# Mutating a minibinder against a BolA family regulator

A lone tyrosine, the only one in the target sequence, sat on a helix at the binding site of the BolA family transcriptional regulator from a Marinimicrobia bacterium. The same helix presented leucines and basic side chains, while neighbouring strands offered a mix of polar and nonpolar surface.

Target sequence: MLDQIEKQIRANLDVSHFEIRDDSEMHSGHSGNSSGGGHFTALIVSADFHGLPLLKRHRLVYHALGDLMGGSIHAFSMKTLTPDEIDSD

Starting minibinder, 92 residues: MYTLEEAKEVSKKFLREVRGKIDMPAKKPSLDELTRAGVKQSNEAKTIKELREVVEDAVLLFKYTVGNAAPRLMREAEKFVEEFFDEAEENN

In silico complex, binder last:
Amino acid sequence: MLDQIEKQIRANLDVSHFEIRDDSEMHSGHSGNSSGGGHFTALIVSADFHGLPLLKRHRLVYHALGDLMGGSIHAFSMKTLTPDEIDSD
Amino acid sequence: MYTLEEAKEVSKKFLREVRGKIDMPAKKPSLDELTRAGVKQSNEAKTIKELREVVEDAVLLFKYTVGNAAPRLMREAEKFVEEFFDEAEENN
Repeated sequence: MLDQIEKQIRANLDVSHFEIRDDSEMHSGHSGNSSGGGHFTALIVSADFHGLPLLKRHRLVYHALGDLMGGSIHAFSMKTLTPDEIDSD
Repeated sequence: MYTLEEAKEVSKKFLREVRGKIDMPAKKPSLDELTRAGVKQSNEAKTIKELREVVEDAVLLFKYTVGNAAPRLMREAEKFVEEFFDEAEENN
């Protein structure tokens, strides 16, 4: 699932750095386990975010995820940065 | 019925109220950041249509941040946004 998320995002955005974690094990207020659904947290660095305010950056990512949102992804939190906003790893 | 400035005030209060009804400590940093961005972008909106887009985006992002943890709250929030802005745009 994590690889599919990264692949979908990279197919739609020019990504210079990508990190993702499956947070479902952190008990994000969900006690019933559903098959394939989960909570994910990502860091996404893309030049495509230049000139966009935060809500628009996040909207671009959700658009890139498409049908994965609401299906395999129950919740998705992210930090969206431009390359200029990150000096070093 | 609503001026742009009145609609902005309603929208900002609404976003803060929705945020306040979400009790998910693990999501607090994300939810607080989204709320601050929604308030800021509401203040910057120049038309009621632009304001609607900001508020709709903010509610959608709350929904995706919490997942299925607050489905009733999210449905009520979406309904409020639709009803409020349908009324506000009808006067323009």

Nothing here was measured: the structures and all effects on binding were a prediction model's estimates, presumably sensible ones.

The starting binder engaged the target through its second and third helices. From helix 2, Glu33, Ala37 and Gln41 covered the target's Pro53, Leu54 and Leu55. From helix 3, Asp57 formed salt bridges with target Lys56 and Arg59, and Leu61 lay against target Leu55, His58 and Tyr62, the lone tyrosine. Binder Tyr64 met target Tyr62 and Met69. Each mutant was compared with the parent sequence, meaning the best design up to that point.

## Y64R

Replacing binder Tyr64 with arginine was predicted to be harmful. The tyrosine, on helix 3, had rested against target Tyr62 and Met69 while its backbone hydrogen-bonded to that of target Phe76. The mutant could not be placed reliably on the target, so no new contacts explained the decline. The starting design remained the parent sequence.

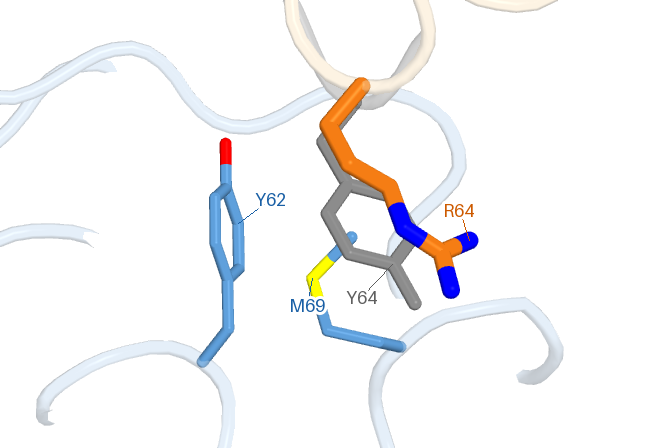
Y64R beside target Tyr62 and Met69, with the old side chain in gray, the new one in orange and target residues in blue. Dashes in these pictures mark polar contacts in a single prediction; some don't hold up in repeat predictions, and the text doesn't count them.

## T65Y

The T65Y mutant ranked lower and was dropped. Binder Thr65, on helix 3, had only grazed target Ala75, Phe76 and Ser77. A large ring may have been hard to fit so near that strand, although the mutant's binding geometry was too uncertain to confirm this.

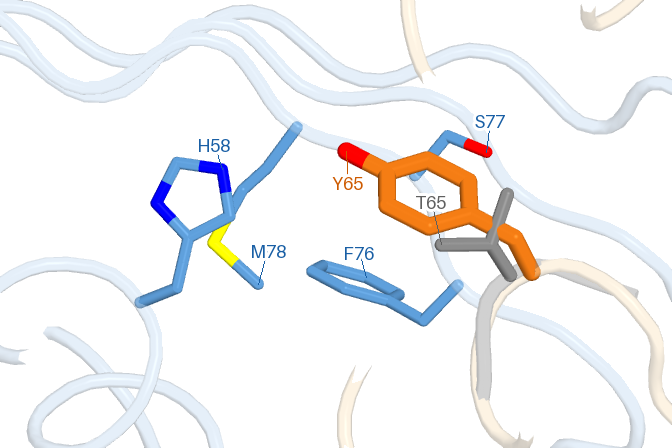
T65Y laid onto the earlier design's pose, with target His58, Phe76, Ser77 and Met78.

## S30F

With S30F, the modelled interaction got stronger. Serine at this position on binder helix 2 had scarcely reached target Ser77, whereas phenylalanine lay against Thr41, Ser77 and Met78. The ring probably covered strand surface that the small serine had left open. Binder Leu34 also gained contact with target His58, and binder Asp57 with target Leu55. This mutant became the parent sequence.

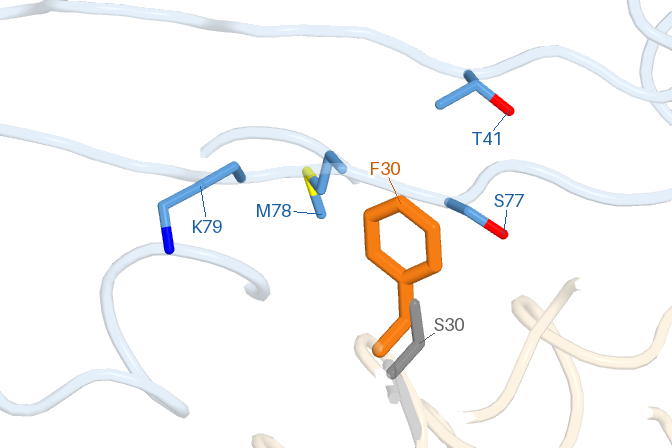
S30F with target Thr41, Ser77, Met78 and Lys79.

## G67I

Predicted binding was sharply reduced by G67I, which was not kept. Binder Gly67, in the loop after helix 3, had brushed target His74 and Ala75. Isoleucine made fuller contact with His74, but binder Tyr64 lost its backbone hydrogen bond to target Phe76, and binder Phe30 left target Thr41. The added bulk appeared to shift the binder against the target's strands.

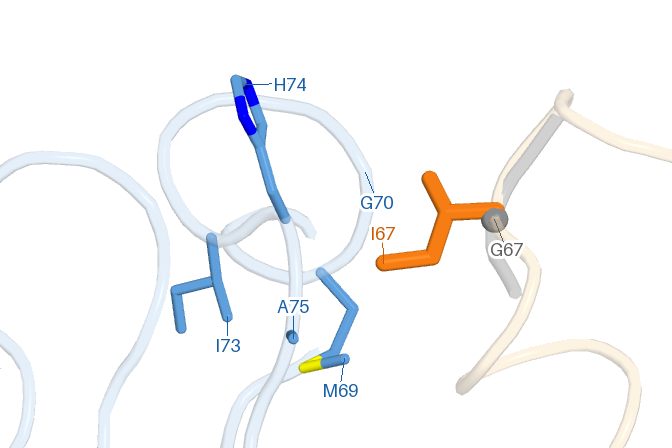
G67I near target Ile73, His74 and Ala75, with the old binder laid onto the new pose.

## F30N

Exchanging binder Phe30 for asparagine was predicted to diminish binding. The amide hydrogen-bonded to target Ser77, but the ring's packing across Thr41, Ser77 and Met78 disappeared. So did a salt bridge from binder Glu33 to target Lys79 and the contact of binder Leu34 with target His58. A hydrogen bond seemed a poor substitute for broad coverage, and phenylalanine stayed.

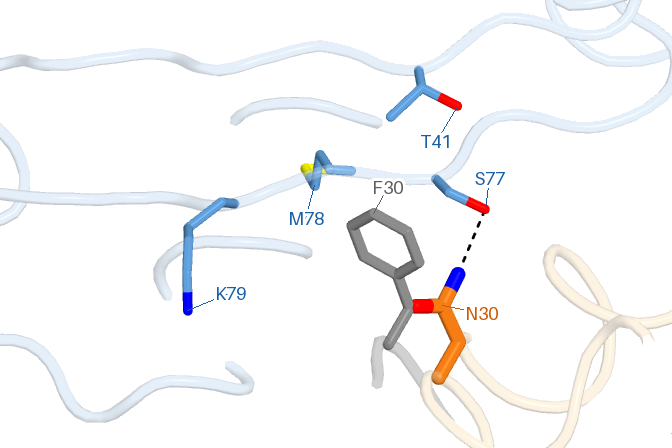
F30N with target Thr41, Ser77, Met78 and Lys79.

## K27Y

K27Y ranked below the parent sequence and was set aside. On binder helix 2, Lys27 had leaned on target His27 and hydrogen-bonded to Ser77. Tyrosine instead hydrogen-bonded to target Asp23 and lay against His39 and Ser77, while binder Leu34 lost target His58. The new contacts apparently did not repay the loss of the old ones.

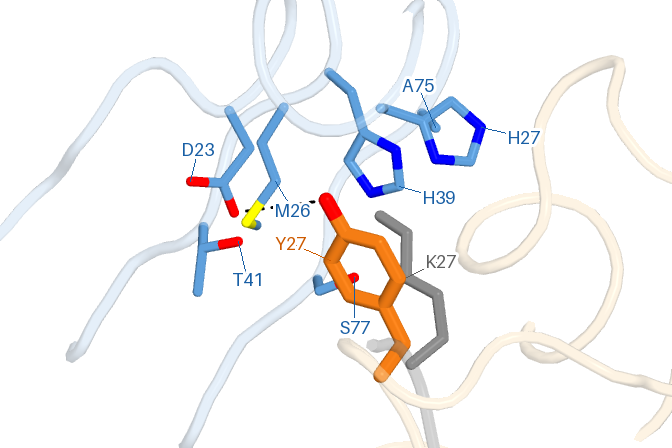
K27Y among target residues including Asp23, His27, His39 and Ser77.

## G67T

The modelled interaction got much weaker with G67T, so glycine was retained. Threonine in this binder loop contacted target His74 and hydrogen-bonded to its backbone, and binder Phe30 traded target Thr41 for His58. However, binder Tyr64 lost its backbone bond to target Phe76, and binder Glu33 its salt bridge to target Lys79. As with isoleucine, a local gain seemed to unsettle the wider interface.

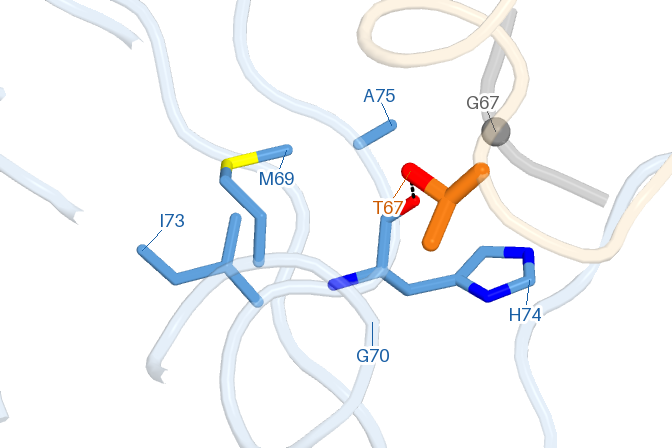
G67T with target Met69, Gly70, Ile73, His74 and Ala75.

## Q41E

Predicted binding was essentially unchanged by Q41E. Like the glutamine on binder helix 2, glutamate sat against target Pro53 and Leu55 and hydrogen-bonded to the backbone of Leu54 and Leu55. Backbone NH groups at the start of a helix can donate to either an amide oxygen or a carboxylate, which probably explained the tolerance. The parent sequence kept glutamine.

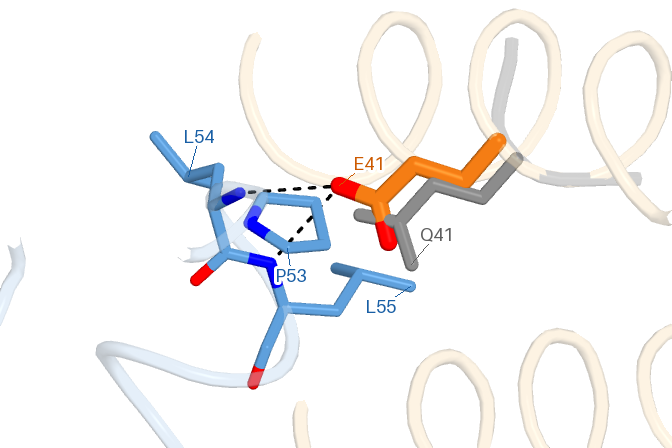
Q41E beside target Pro53, Leu54 and Leu55.

## A37R

Arginine in place of binder Ala37 was predicted to be very harmful and was rejected. The alanine's methyl group, on helix 2, had nestled against target Leu54 and Leu55. No dependable arrangement of the complex emerged for the mutant, but a long, charged side chain plausibly fitted poorly in so close and nonpolar a contact.

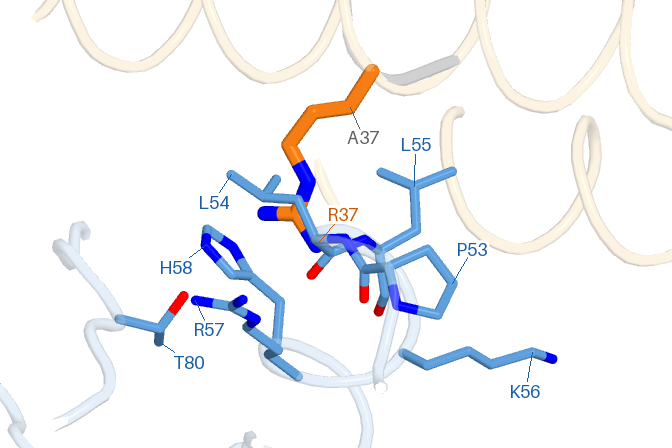
A37R laid onto the earlier design's pose, with target residues including Leu54, Leu55 and His58.

## Y64K

The Y64K mutant ranked about level with the parent sequence and was not adopted. The binder's new lysine preserved the contacts with target Tyr62 and Met69, presumably through its methylene chain, along with the backbone bond to Phe76. A ring therefore seemed dispensable, and positive charge alone could not explain the arginine result, although that mutant had also lacked S30F.

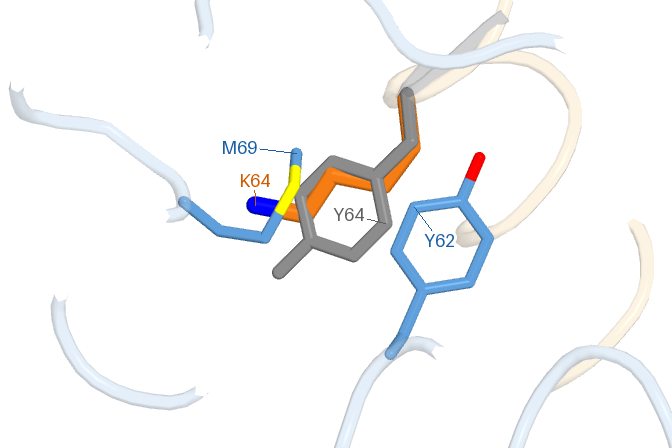
Y64K beside target Tyr62 and Met69.

## A69E

A69E was predicted to be harmless, though it offered no gain and was left out. Binder Ala69, in a loop, had made no consistent contact with the target, and glutamate only skimmed target His39. The new charge probably remained mostly in solvent.

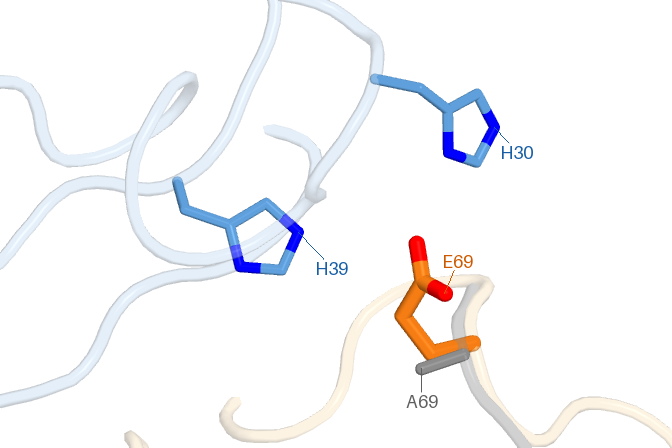
A69E with target His30 and His39.

## E90L

The modelled interaction held steady with E90L. Neither glutamate nor leucine at this position on binder helix 4 had a lasting contact with the target, which likely explained why removing a charge mattered so little. The parent sequence stayed as it was.

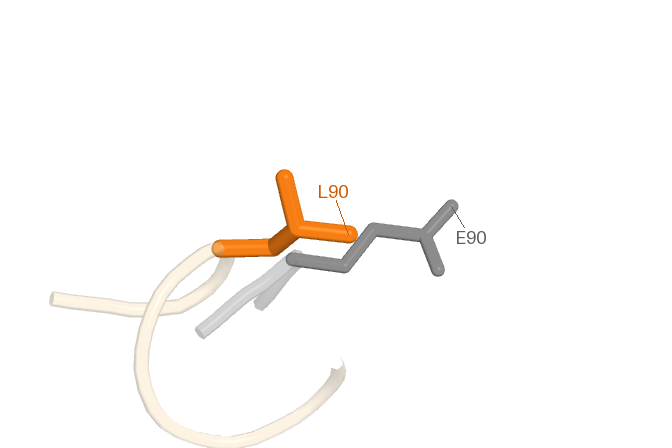
E90L, with no target residue near enough to be drawn.

## G67A

Changing binder Gly67 to alanine was predicted to diminish binding greatly. Glycine had allowed the loop to pass close to target His74 and Ala75, whereas the mutant had no trustworthy placement and was discarded. So large an effect from a methyl group suggested either very little room or a backbone conformation that only glycine adopts easily.

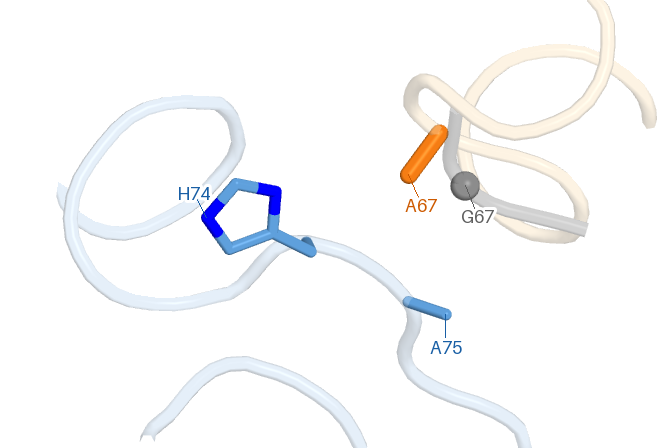
G67A beside target His74 and Ala75.

## E33D

E33D left predicted binding about the same and was not carried forward. The shorter acid on binder helix 2 maintained the salt bridge to target Lys79 but no longer reached Leu54. Glutamate's contact with that leucine thus appeared to contribute little.

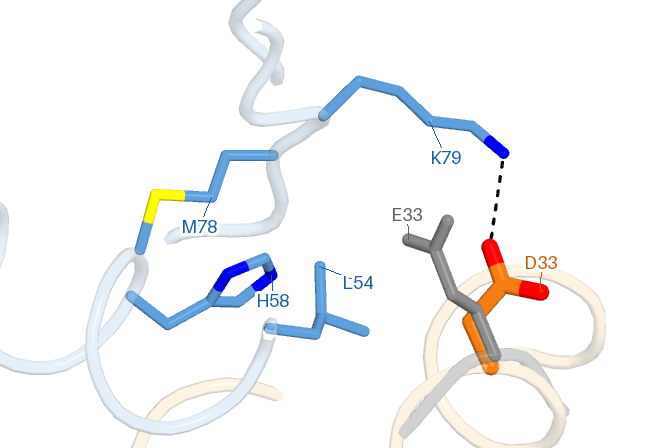
E33D with target Leu54, His58, Met78 and Lys79.

## G67F

The G67F mutant ranked far lower, and glycine again stayed. Phenylalanine rested on target His74, while binder Phe30 lost target Thr41 and picked up His58. Small, polar, branched and aromatic replacements had all fared badly in this binder loop, pointing to a need for glycine's minimal size or its backbone freedom.

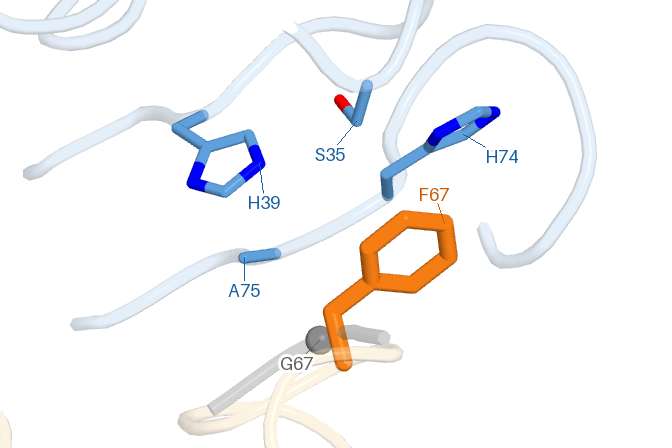
G67F with target Ser35, His39, His74 and Ala75.

## A58V

Valine in place of binder Ala58 was predicted to be neutral. It turned a glancing contact between helix 3 and target Leu55 into closer packing, but neighbouring binder Asp57 lost its salt bridge to target Lys56. The gain and loss may have cancelled, and alanine was retained.

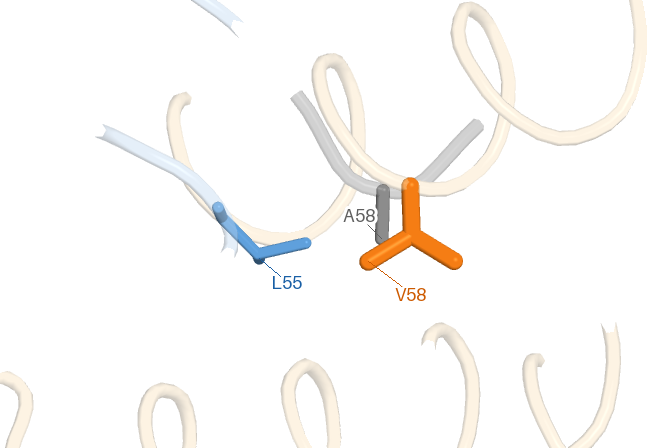
A58V beside target Leu55.

## L60Y

L60Y weakened the modelled interaction and was not kept. Leu60, on binder helix 3, had lain along target Arg59. Tyrosine met target Tyr62 instead, and binder Leu34 lost its contact with target His58. Accommodating the larger ring may have disturbed how the binder's helices sat on the target.

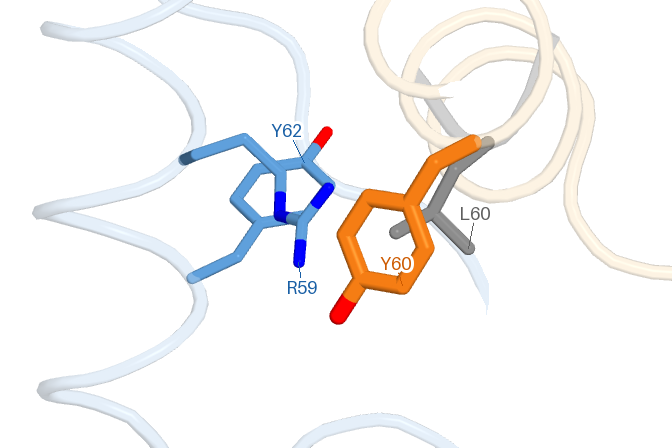
L60Y with target Arg59 and Tyr62.

## Y64W

Predicted binding was about unchanged with Y64W, so tyrosine stayed. The binder's tryptophan kept target Tyr62 and Met69, extended to Leu65, Phe76 and Met78, and preserved the backbone bond to Phe76. Meanwhile, binder Leu60 took over from Leu61 in contacting target Tyr62. The contacts did not reveal why the broader packing brought no benefit.

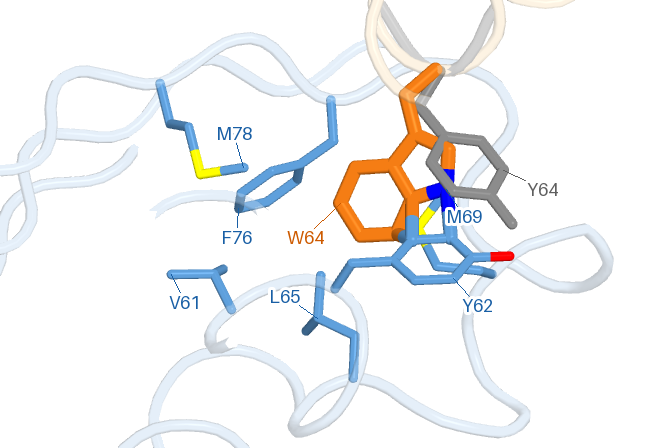
Y64W with target Val61, Tyr62, Leu65, Met69, Phe76 and Met78.

## L61A

Shortening binder Leu61 to alanine was predicted to boost binding greatly. Leucine, on helix 3, had spanned target Leu55, His58 and Tyr62, while alanine touched only Tyr62. Yet binder Ala58 now settled against target Leu55 and binder Leu60 against target Tyr62, although binder Ala37 lost target Leu55. The leucine may have acted as a wedge, whose removal let the helix seat more closely. The mutation was kept.

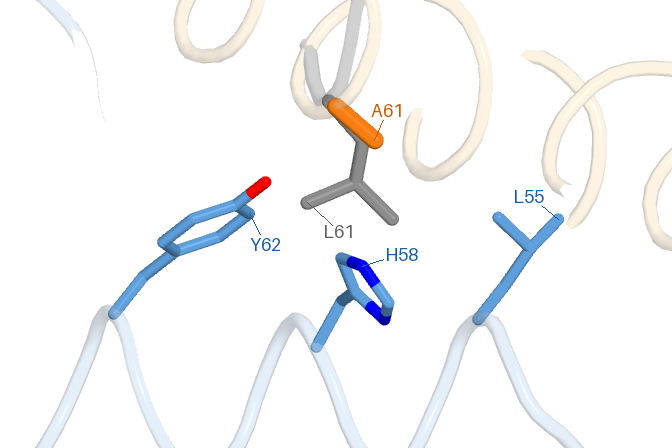
L61A with target Leu55, His58 and Tyr62.

## S30F/L61A

The best design overall was S30F/L61A, which ranked far higher than the starting binder and had a confidently predicted interface.

Final sequence: MYTLEEAKEVSKKFLREVRGKIDMPAKKPFLDELTRAGVKQSNEAKTIKELREVVEDAVLAFKYTVGNAAPRLMREAEKFVEEFFDEAEENN

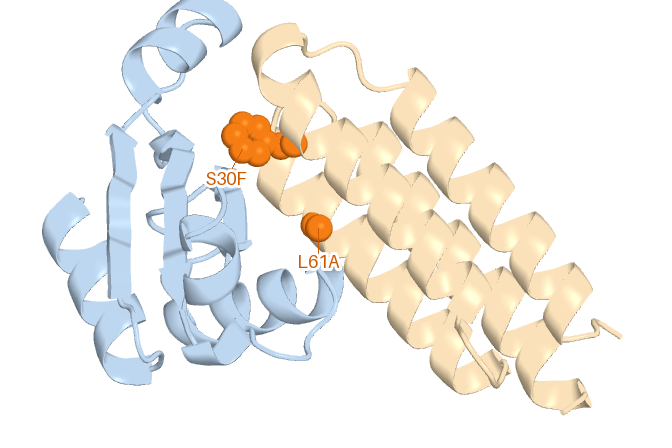
The whole final complex, with the target in pale blue, the binder in pale orange and the S30F/L61A side chains as orange spheres.

## What the predictions favored

Over the target's strands, the predictions favored a broad nonpolar side chain at binder position 30, where phenylalanine covered target Thr41, Ser77 and Met78 and outranked serine and asparagine. Against the target's helix they favored small residues: alanine at binder position 61 beside target Tyr62, and alanine at binder position 37 beside target Leu54. Binder Leu34, Ala58 and Leu60 completed this surface, meeting target His58, Leu55 and Tyr62 respectively.

Polar contacts surrounded that packing. Binder Lys27 hydrogen-bonded to target Ser77, and either glutamine or glutamate at binder position 41 accepted hydrogen bonds from the start of the target's helix. Binder Glu53 paired with target Lys56, binder Asp57 with target Lys56 and Arg59, and binder Asn68 hydrogen-bonded to target His74, though none of these last positions was tested by mutation. Binder position 64 tolerated tyrosine, lysine or tryptophan, each of which reached target Tyr62 and Met69 and preserved the backbone bond to Phe76.

The predictions argued most consistently against replacing binder Gly67. They also strongly disfavored arginine at binder position 37 and, less severely, tyrosine at 27, 60 or 65 and arginine at 64, the latter two tested only in the starting design. Overall, they favored a binder with a ring over the target's strands, small side chains where the helices met, and glycine in the loop passing target His74.